Recognition of a Prevotellaceae DUF4843 domain-containing protein by a minibinder

Target, the DUF4843 domain-containing protein: MKRLYSKISFVAITLISLISLSSCHNMPVGYLKAENAGYEPDTLVVYQEVDEYAPQVTDNSPWTSYAIQGVAGTVPITYEFYDVEATEGGDAAAFRQAIQEGTIRLQGSLIQVFYAASKNLPVGRYSISLKVQNEDHSALLPHIFTVIIKKNEFGDWDNGSYGDEDIDYTSLRTK

Starting binder: DLKFLYLLKRLYDIAQYLEMLEDSESKNKEKLFKIVKKIAIKTIEEMKEIIDKVKDKKKKKRAIFYIIKIERIINQ

All structures and outcomes described here were predicted by computation rather than measured.

1. The first mutant combined Y17->I and M20->K in binder helix 1, where Y17 had rested against target P41 and Y66, and M20 against target P41, T43 and L44. The pair was predicted to be very harmful to binding. No reliable complex emerged. Placing a charge on a largely nonpolar patch may have been costly, but the two effects could not be separated.

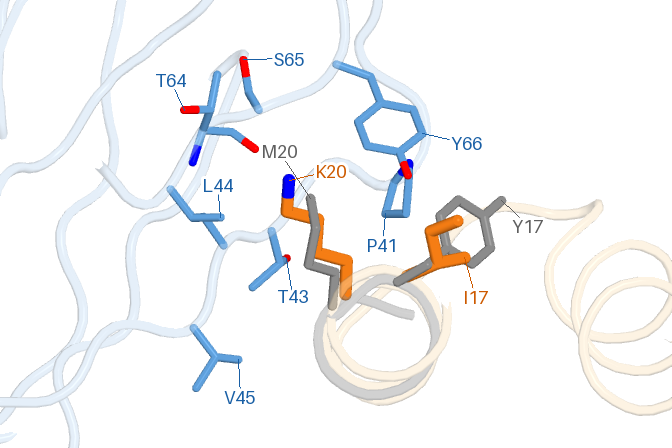
M20->K and Y17->I, overlaid on the earlier pose near target P41, T43, L44 and Y66, with old side chains gray, new ones orange and target residues blue. In every panel, a dashed line is a polar contact in that particular model; the description keeps to bonds found in a majority of the models.

2. F65->K replaced a helix 3 ring that lay against target E153, F154, W157 and Y162. Predicted affinity was reduced. The lysine kept F154 and W157 and formed a salt bridge with target D158, which apparently did not repay the loss of hydrophobic bulk among aromatic neighbors.

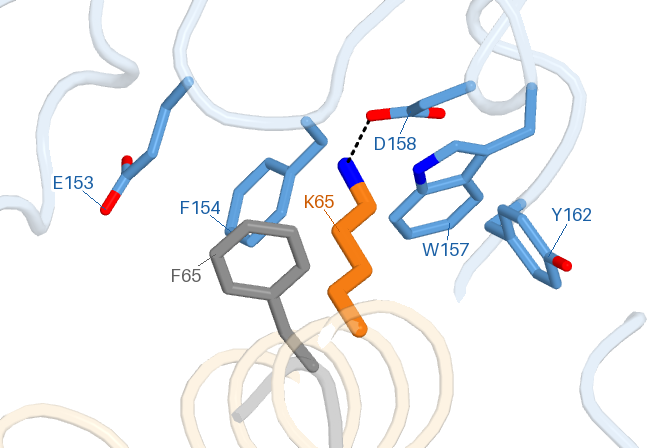
F65->K beside target F154, W157, D158 and Y162.

3. Y17->L alone exchanged the helix 1 ring touching target P41 and Y66 for an aliphatic side chain. The modelled complex was tighter, and this mutant became the baseline. Leucine kept both partners, while binder S26 and K27 gained backbone hydrogen bonds to target D42 and E40. The smaller residue may have let the neighboring loop settle closer.

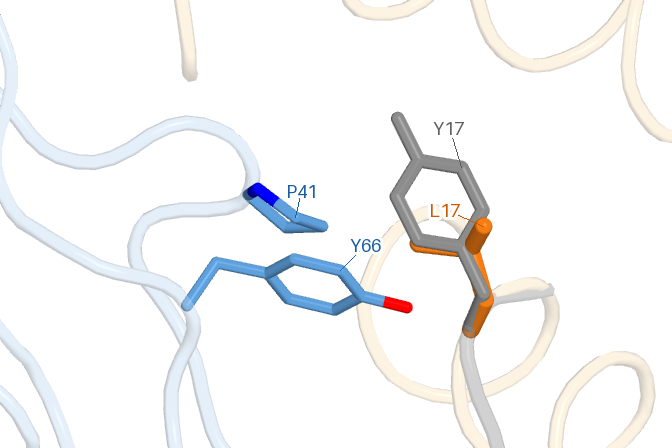
Y17->L beside target P41 and Y66.

4. L17->G removed that side chain from target P41 and Y66 altogether. Computed binding deteriorated relative to the baseline. Glycine only grazed Y66, and the loop's new hydrogen bonds disappeared. The site evidently needed some nonpolar bulk, and glycine may also have weakened the helix.

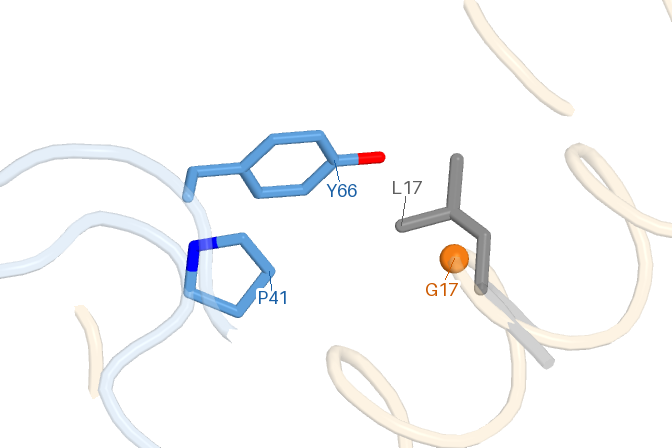
L17->G beside target P41 and Y66.

5. L17->I was paired with K58->E in helix 3, where the lysine had leaned on target Y53. This mutant was predicted to be a worse binder than the baseline. E58 retained Y53, but I17 reached only Y66, and the binder loop lost contacts with target E40 and D42. Isoleucine's branching near the backbone may have fitted poorly, although the charge reversal could also have contributed.

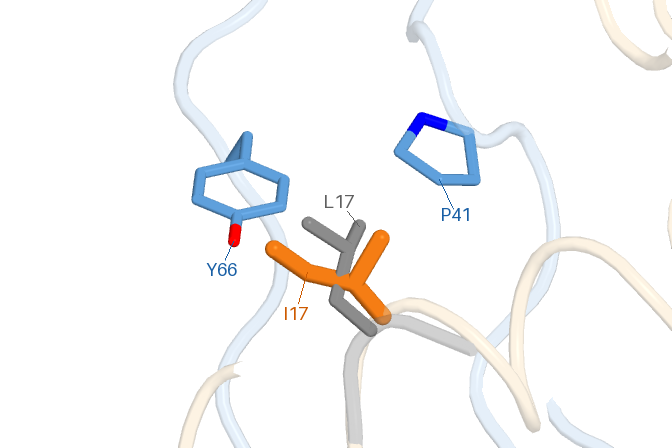
L17->I beside target P41 and Y66.

6. N28->L, E45->R and F65->E came together. In the binder, loop residue N28 had hydrogen-bonded to target E40, E45 in helix 2 had no lasting partner, and F65 occupied its aromatic site. The combination was computed to be strongly unfavorable. L28 lost the hydrogen bonds, R45 remained unengaged, and E65 packed only against target F154, with its charge near target D51. Lost bonding and repulsion were both plausible causes.

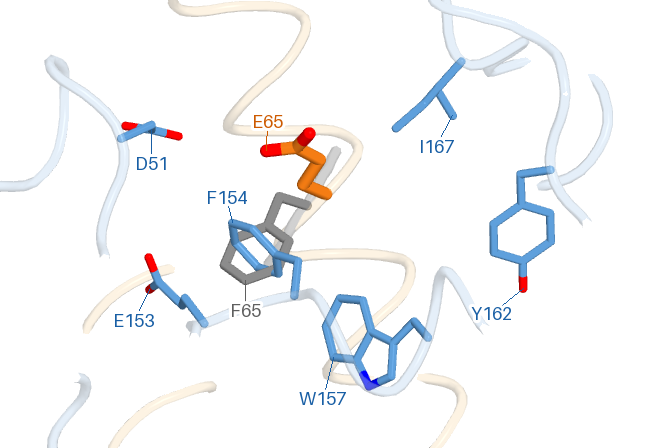
F65->E among target D51, E153, F154, W157 and Y162.

7. K58->L, K61->L and I64->V altered helix 3. K58 had touched target Y53, K61 target Y162, and I64 target I167, Y169 and L172. The set was predicted to harm binding. L58 kept Y53 and L61 shifted to I167, but V64 made no persistent contact. Shortening that hydrophobic side chain was one possible cause.

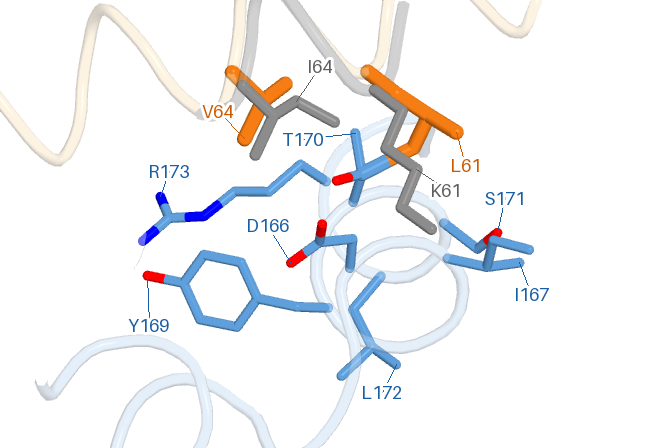
K61->L and I64->V near target I167, Y169 and L172.

8. This mutant carried A15->P in helix 1, E25->K in the loop and V36->A in helix 2. Of the original residues, only E25 had consistently engaged the target, through a backbone hydrogen bond to D42. Expected affinity fell sharply. The complex could not be modelled with confidence. Proline disrupts helical hydrogen bonding, making A15->P the leading suspect, though it was not tested alone.

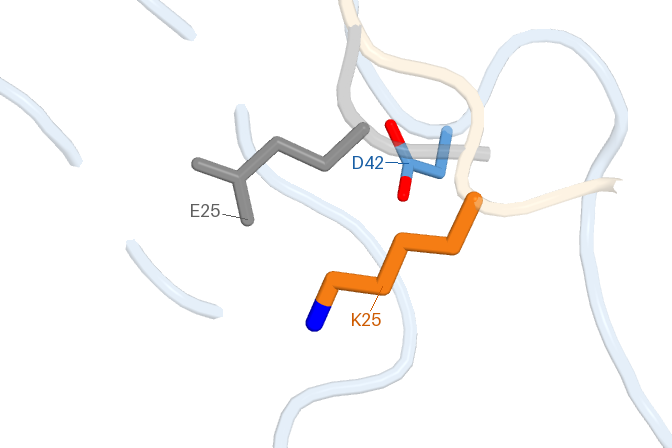
E25->K, overlaid on the earlier pose beside target D42.

9. E25->K, at the loop's contact with target D42, was next combined with K48->E and K59->Y. K48 in helix 2 had touched target L172 and T174, while K59 in helix 3 had no regular partner. The predicted complex was tighter, and all three substitutions entered the baseline. K25 kept the backbone bond, E48 formed a salt bridge with target R173, and Y59 packed against target Y53. Charge pairing and aromatic contact may both have helped. The result also suggested that E25->K alone had not caused the preceding loss.

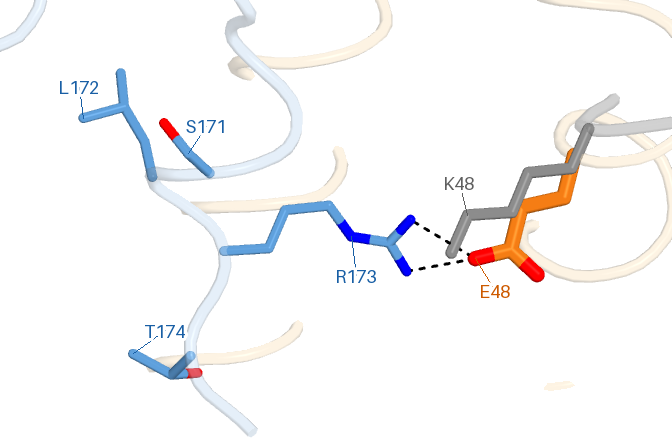
K48->E near target L172, R173 and T174.

10. R62->E reversed a helix 3 charge that had formed salt bridges with target D51 and E153, while the side chain lay along target Y53, A54 and F154. Modelled binding deteriorated severely. Glutamate merely brushed Y53 and A54, and binder Y59 lost its contact with Y53. This acidic site most likely required a long, positive partner.

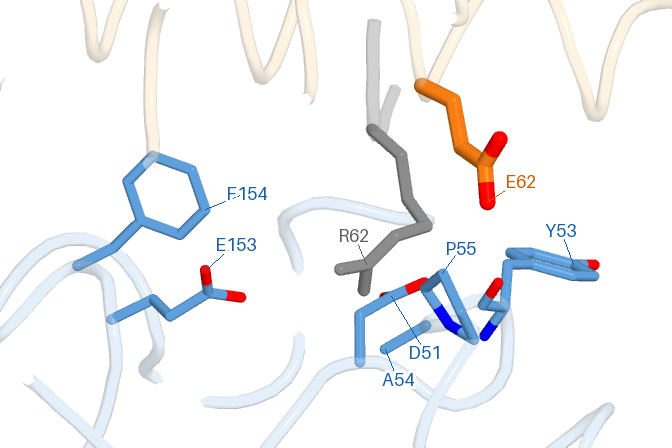
R62->E among target D51, Y53, A54, E153 and F154.

11. Q16->R and E19->Q in helix 1 accompanied the reversion E48->K. Q16 had skimmed target L44, W63 and T64; E19 had touched target V45 and hydrogen-bonded to Y47; E48 had paired with target R173. The mutant was predicted to bind far worse than the baseline. R16 lay against W63, and Q19 kept its partners and added a hydrogen bond to target D156, but K48 scarcely reached R173. The broken salt bridge probably contributed, without clearly explaining so large a decline.

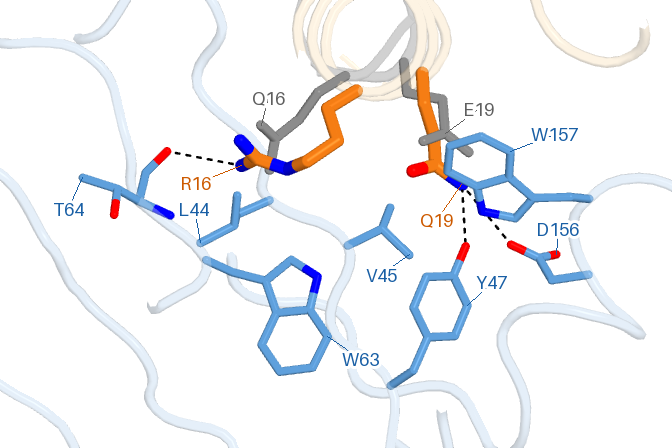
E19->Q and Q16->R near target V45, Y47, W63 and D156.

12. R62->I, E71->A and N75->H all lay in helix 3. R62 had bridged target D51 and E153, E71 had paired with target R173, and N75 had no steady partner. The computed effect was highly unfavorable. I62 touched target D51, Y53 and F154, A71 met target L172, and H75 hydrogen-bonded to the target backbone at L172 and T174. These contacts apparently could not replace the lost salt bridges.

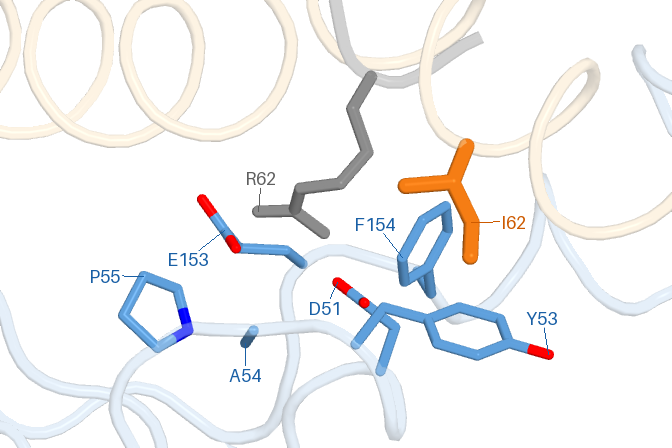
R62->I among target D51, Y53, E153 and F154.

13. E19->D shortened the helix 1 residue contacting target V45 and Y47, while E71->K reversed the helix 3 charge paired with target R173. Together they were predicted to be very damaging to binding. D19 kept both partners, whereas K71 exchanged its salt bridge for a hydrogen bond to the backbone of target L172. The binder loop also lost contacts, and its K25 approached the like-charged target R125. The charge reversal was a plausible but unisolated cause.

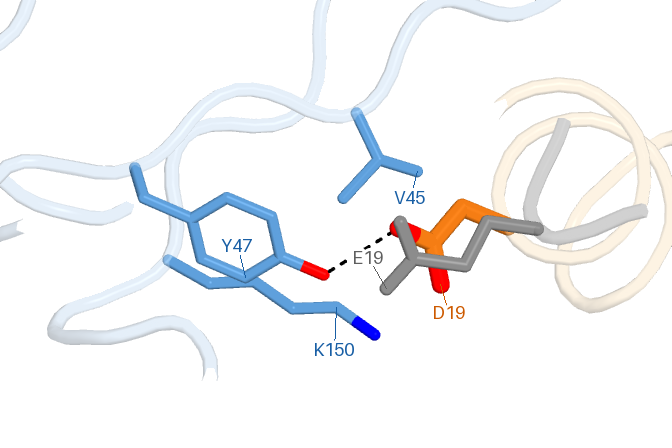
E19->D near target V45, Y47 and K150.

14. Q16->N, L32->I and F65->L affected one position in each helix. Q16 had made only glancing contacts, L32 had touched target E40, and F65 now lay against target F154, W157, D158, Y169 and L172. Predicted affinity was essentially unchanged, and the baseline was retained. N16 drew away, I32 kept E40, and L65 preserved all but L172. Position 65 thus seemed to need hydrophobic bulk more than aromaticity.

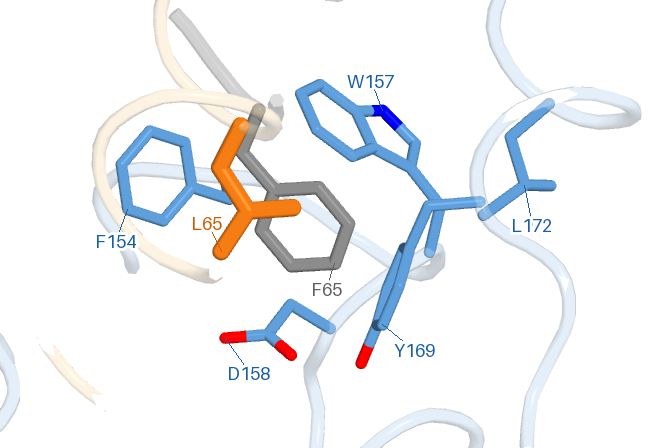
F65->L among target F154, W157, D158, Y169 and L172.

15. D23->E lengthened a helix 1 residue touching target I148, and R72->K replaced a helix 3 residue resting on target W157. The modelled complex was tighter, and both substitutions were carried forward. E23 lay along target T43, V45 and I148 and formed a salt bridge with K150, while K72 had no lasting contact. Glutamate's extra reach was the likelier explanation, though neither change was examined separately.

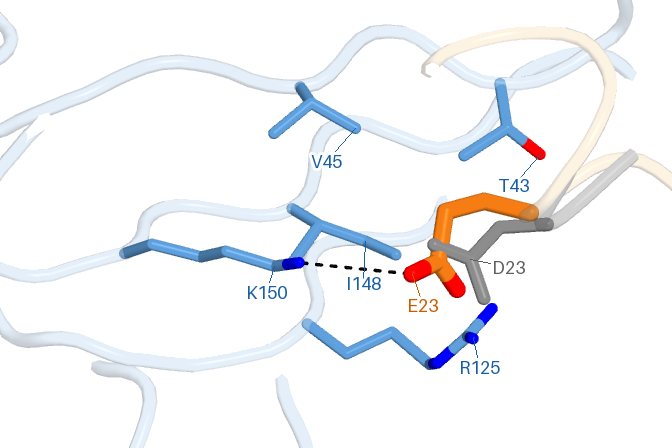
D23->E near target T43, V45, I148 and K150.

16. R62->V and F65->K altered neighboring turns of helix 3, where R62 had bridged target D51 and E153, and F65 had packed against target E153, F154 and W157. Computed binding weakened relative to the baseline. V62 retained only target Y53, and K65 again paired with target D158. That salt bridge apparently could not offset the loss of the arginine and the ring.

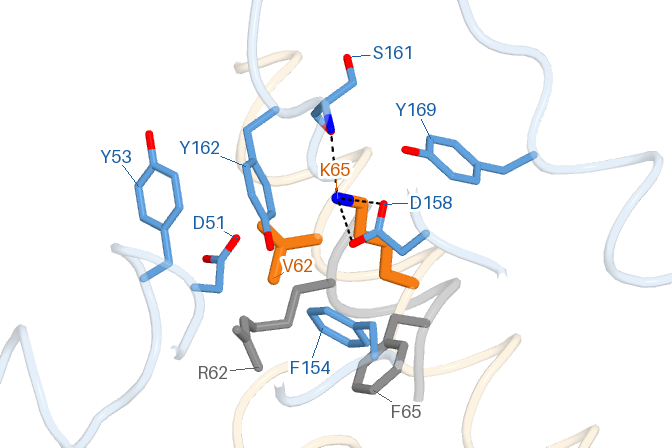
F65->K and R62->V near target D51, Y53, F154 and D158.

17. R62->A and I68->V shortened two helix 3 residues: the arginine at the acidic site and an isoleucine touching target W157 and L172. This mutant was predicted to be a worse binder than the baseline. A62 barely reached target D51, while V68 kept W157 and traded L172 for target R173. As in the other mutants at position 62, the missing salt bridges probably mattered.

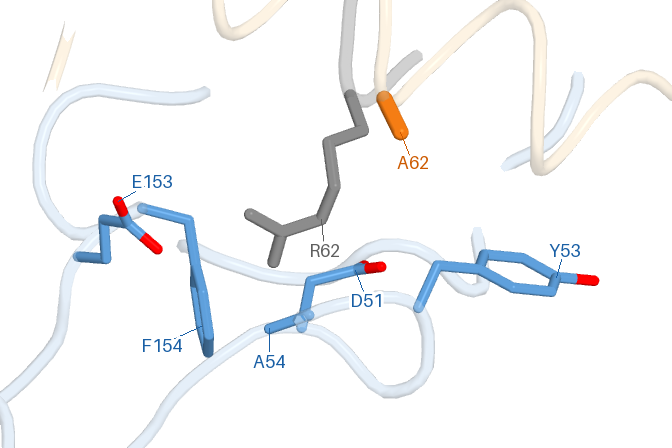
R62->A among target D51, Y53, A54, E153 and F154.

The best design was mutant 15, carrying Y17->L, D23->E, E25->K, K48->E, K59->Y and R72->K. Its interface was modelled with confidence, and it was predicted to bind far better than the starting binder.

Final binder: DLKFLYLLKRLYDIAQLLEMLEESKSKNKEKLFKIVKKIAIKTIEEMEEIIDKVKDKKYKKRAIFYIIKIEKIINQ

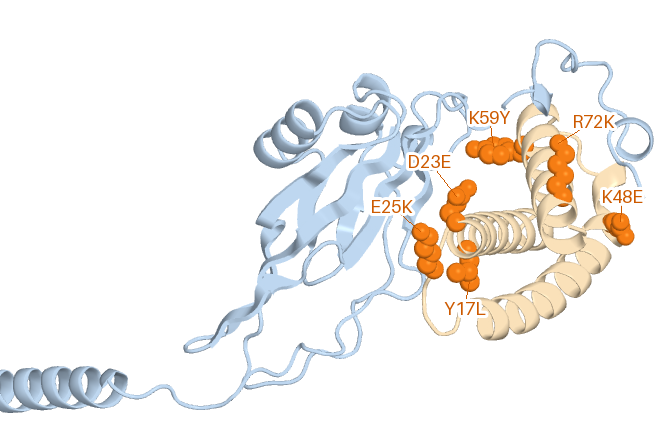
The final complex, with the target pale blue, the binder pale orange and side chains differing from the start as orange spheres.

The predictions favored a binder that matched nonpolar patches with hydrophobic residues and charged sites with opposite charges. The clearest preferences were leucine at binder position 17, against target P41 and Y66; arginine at 62, pairing with target D51 and E153; and phenylalanine or leucine at 65, against target F154 and W157.

Evidence from combined substitutions also favored glutamate at binder position 23 for target K150, glutamates at 48 and 71 for target R173, and tyrosine at 59 for target Y53. It supported keeping binder M20, I64 and I68 for nonpolar packing, E19 for its hydrogen bond to target Y47, and the loop's hydrogen bonds to target E40 and D42. The predictions argued against replacing R62, placing a charge at 65 or glycine at 17 and, less certainly, against isoleucine at 17, lysine at 20 or proline within helix 1.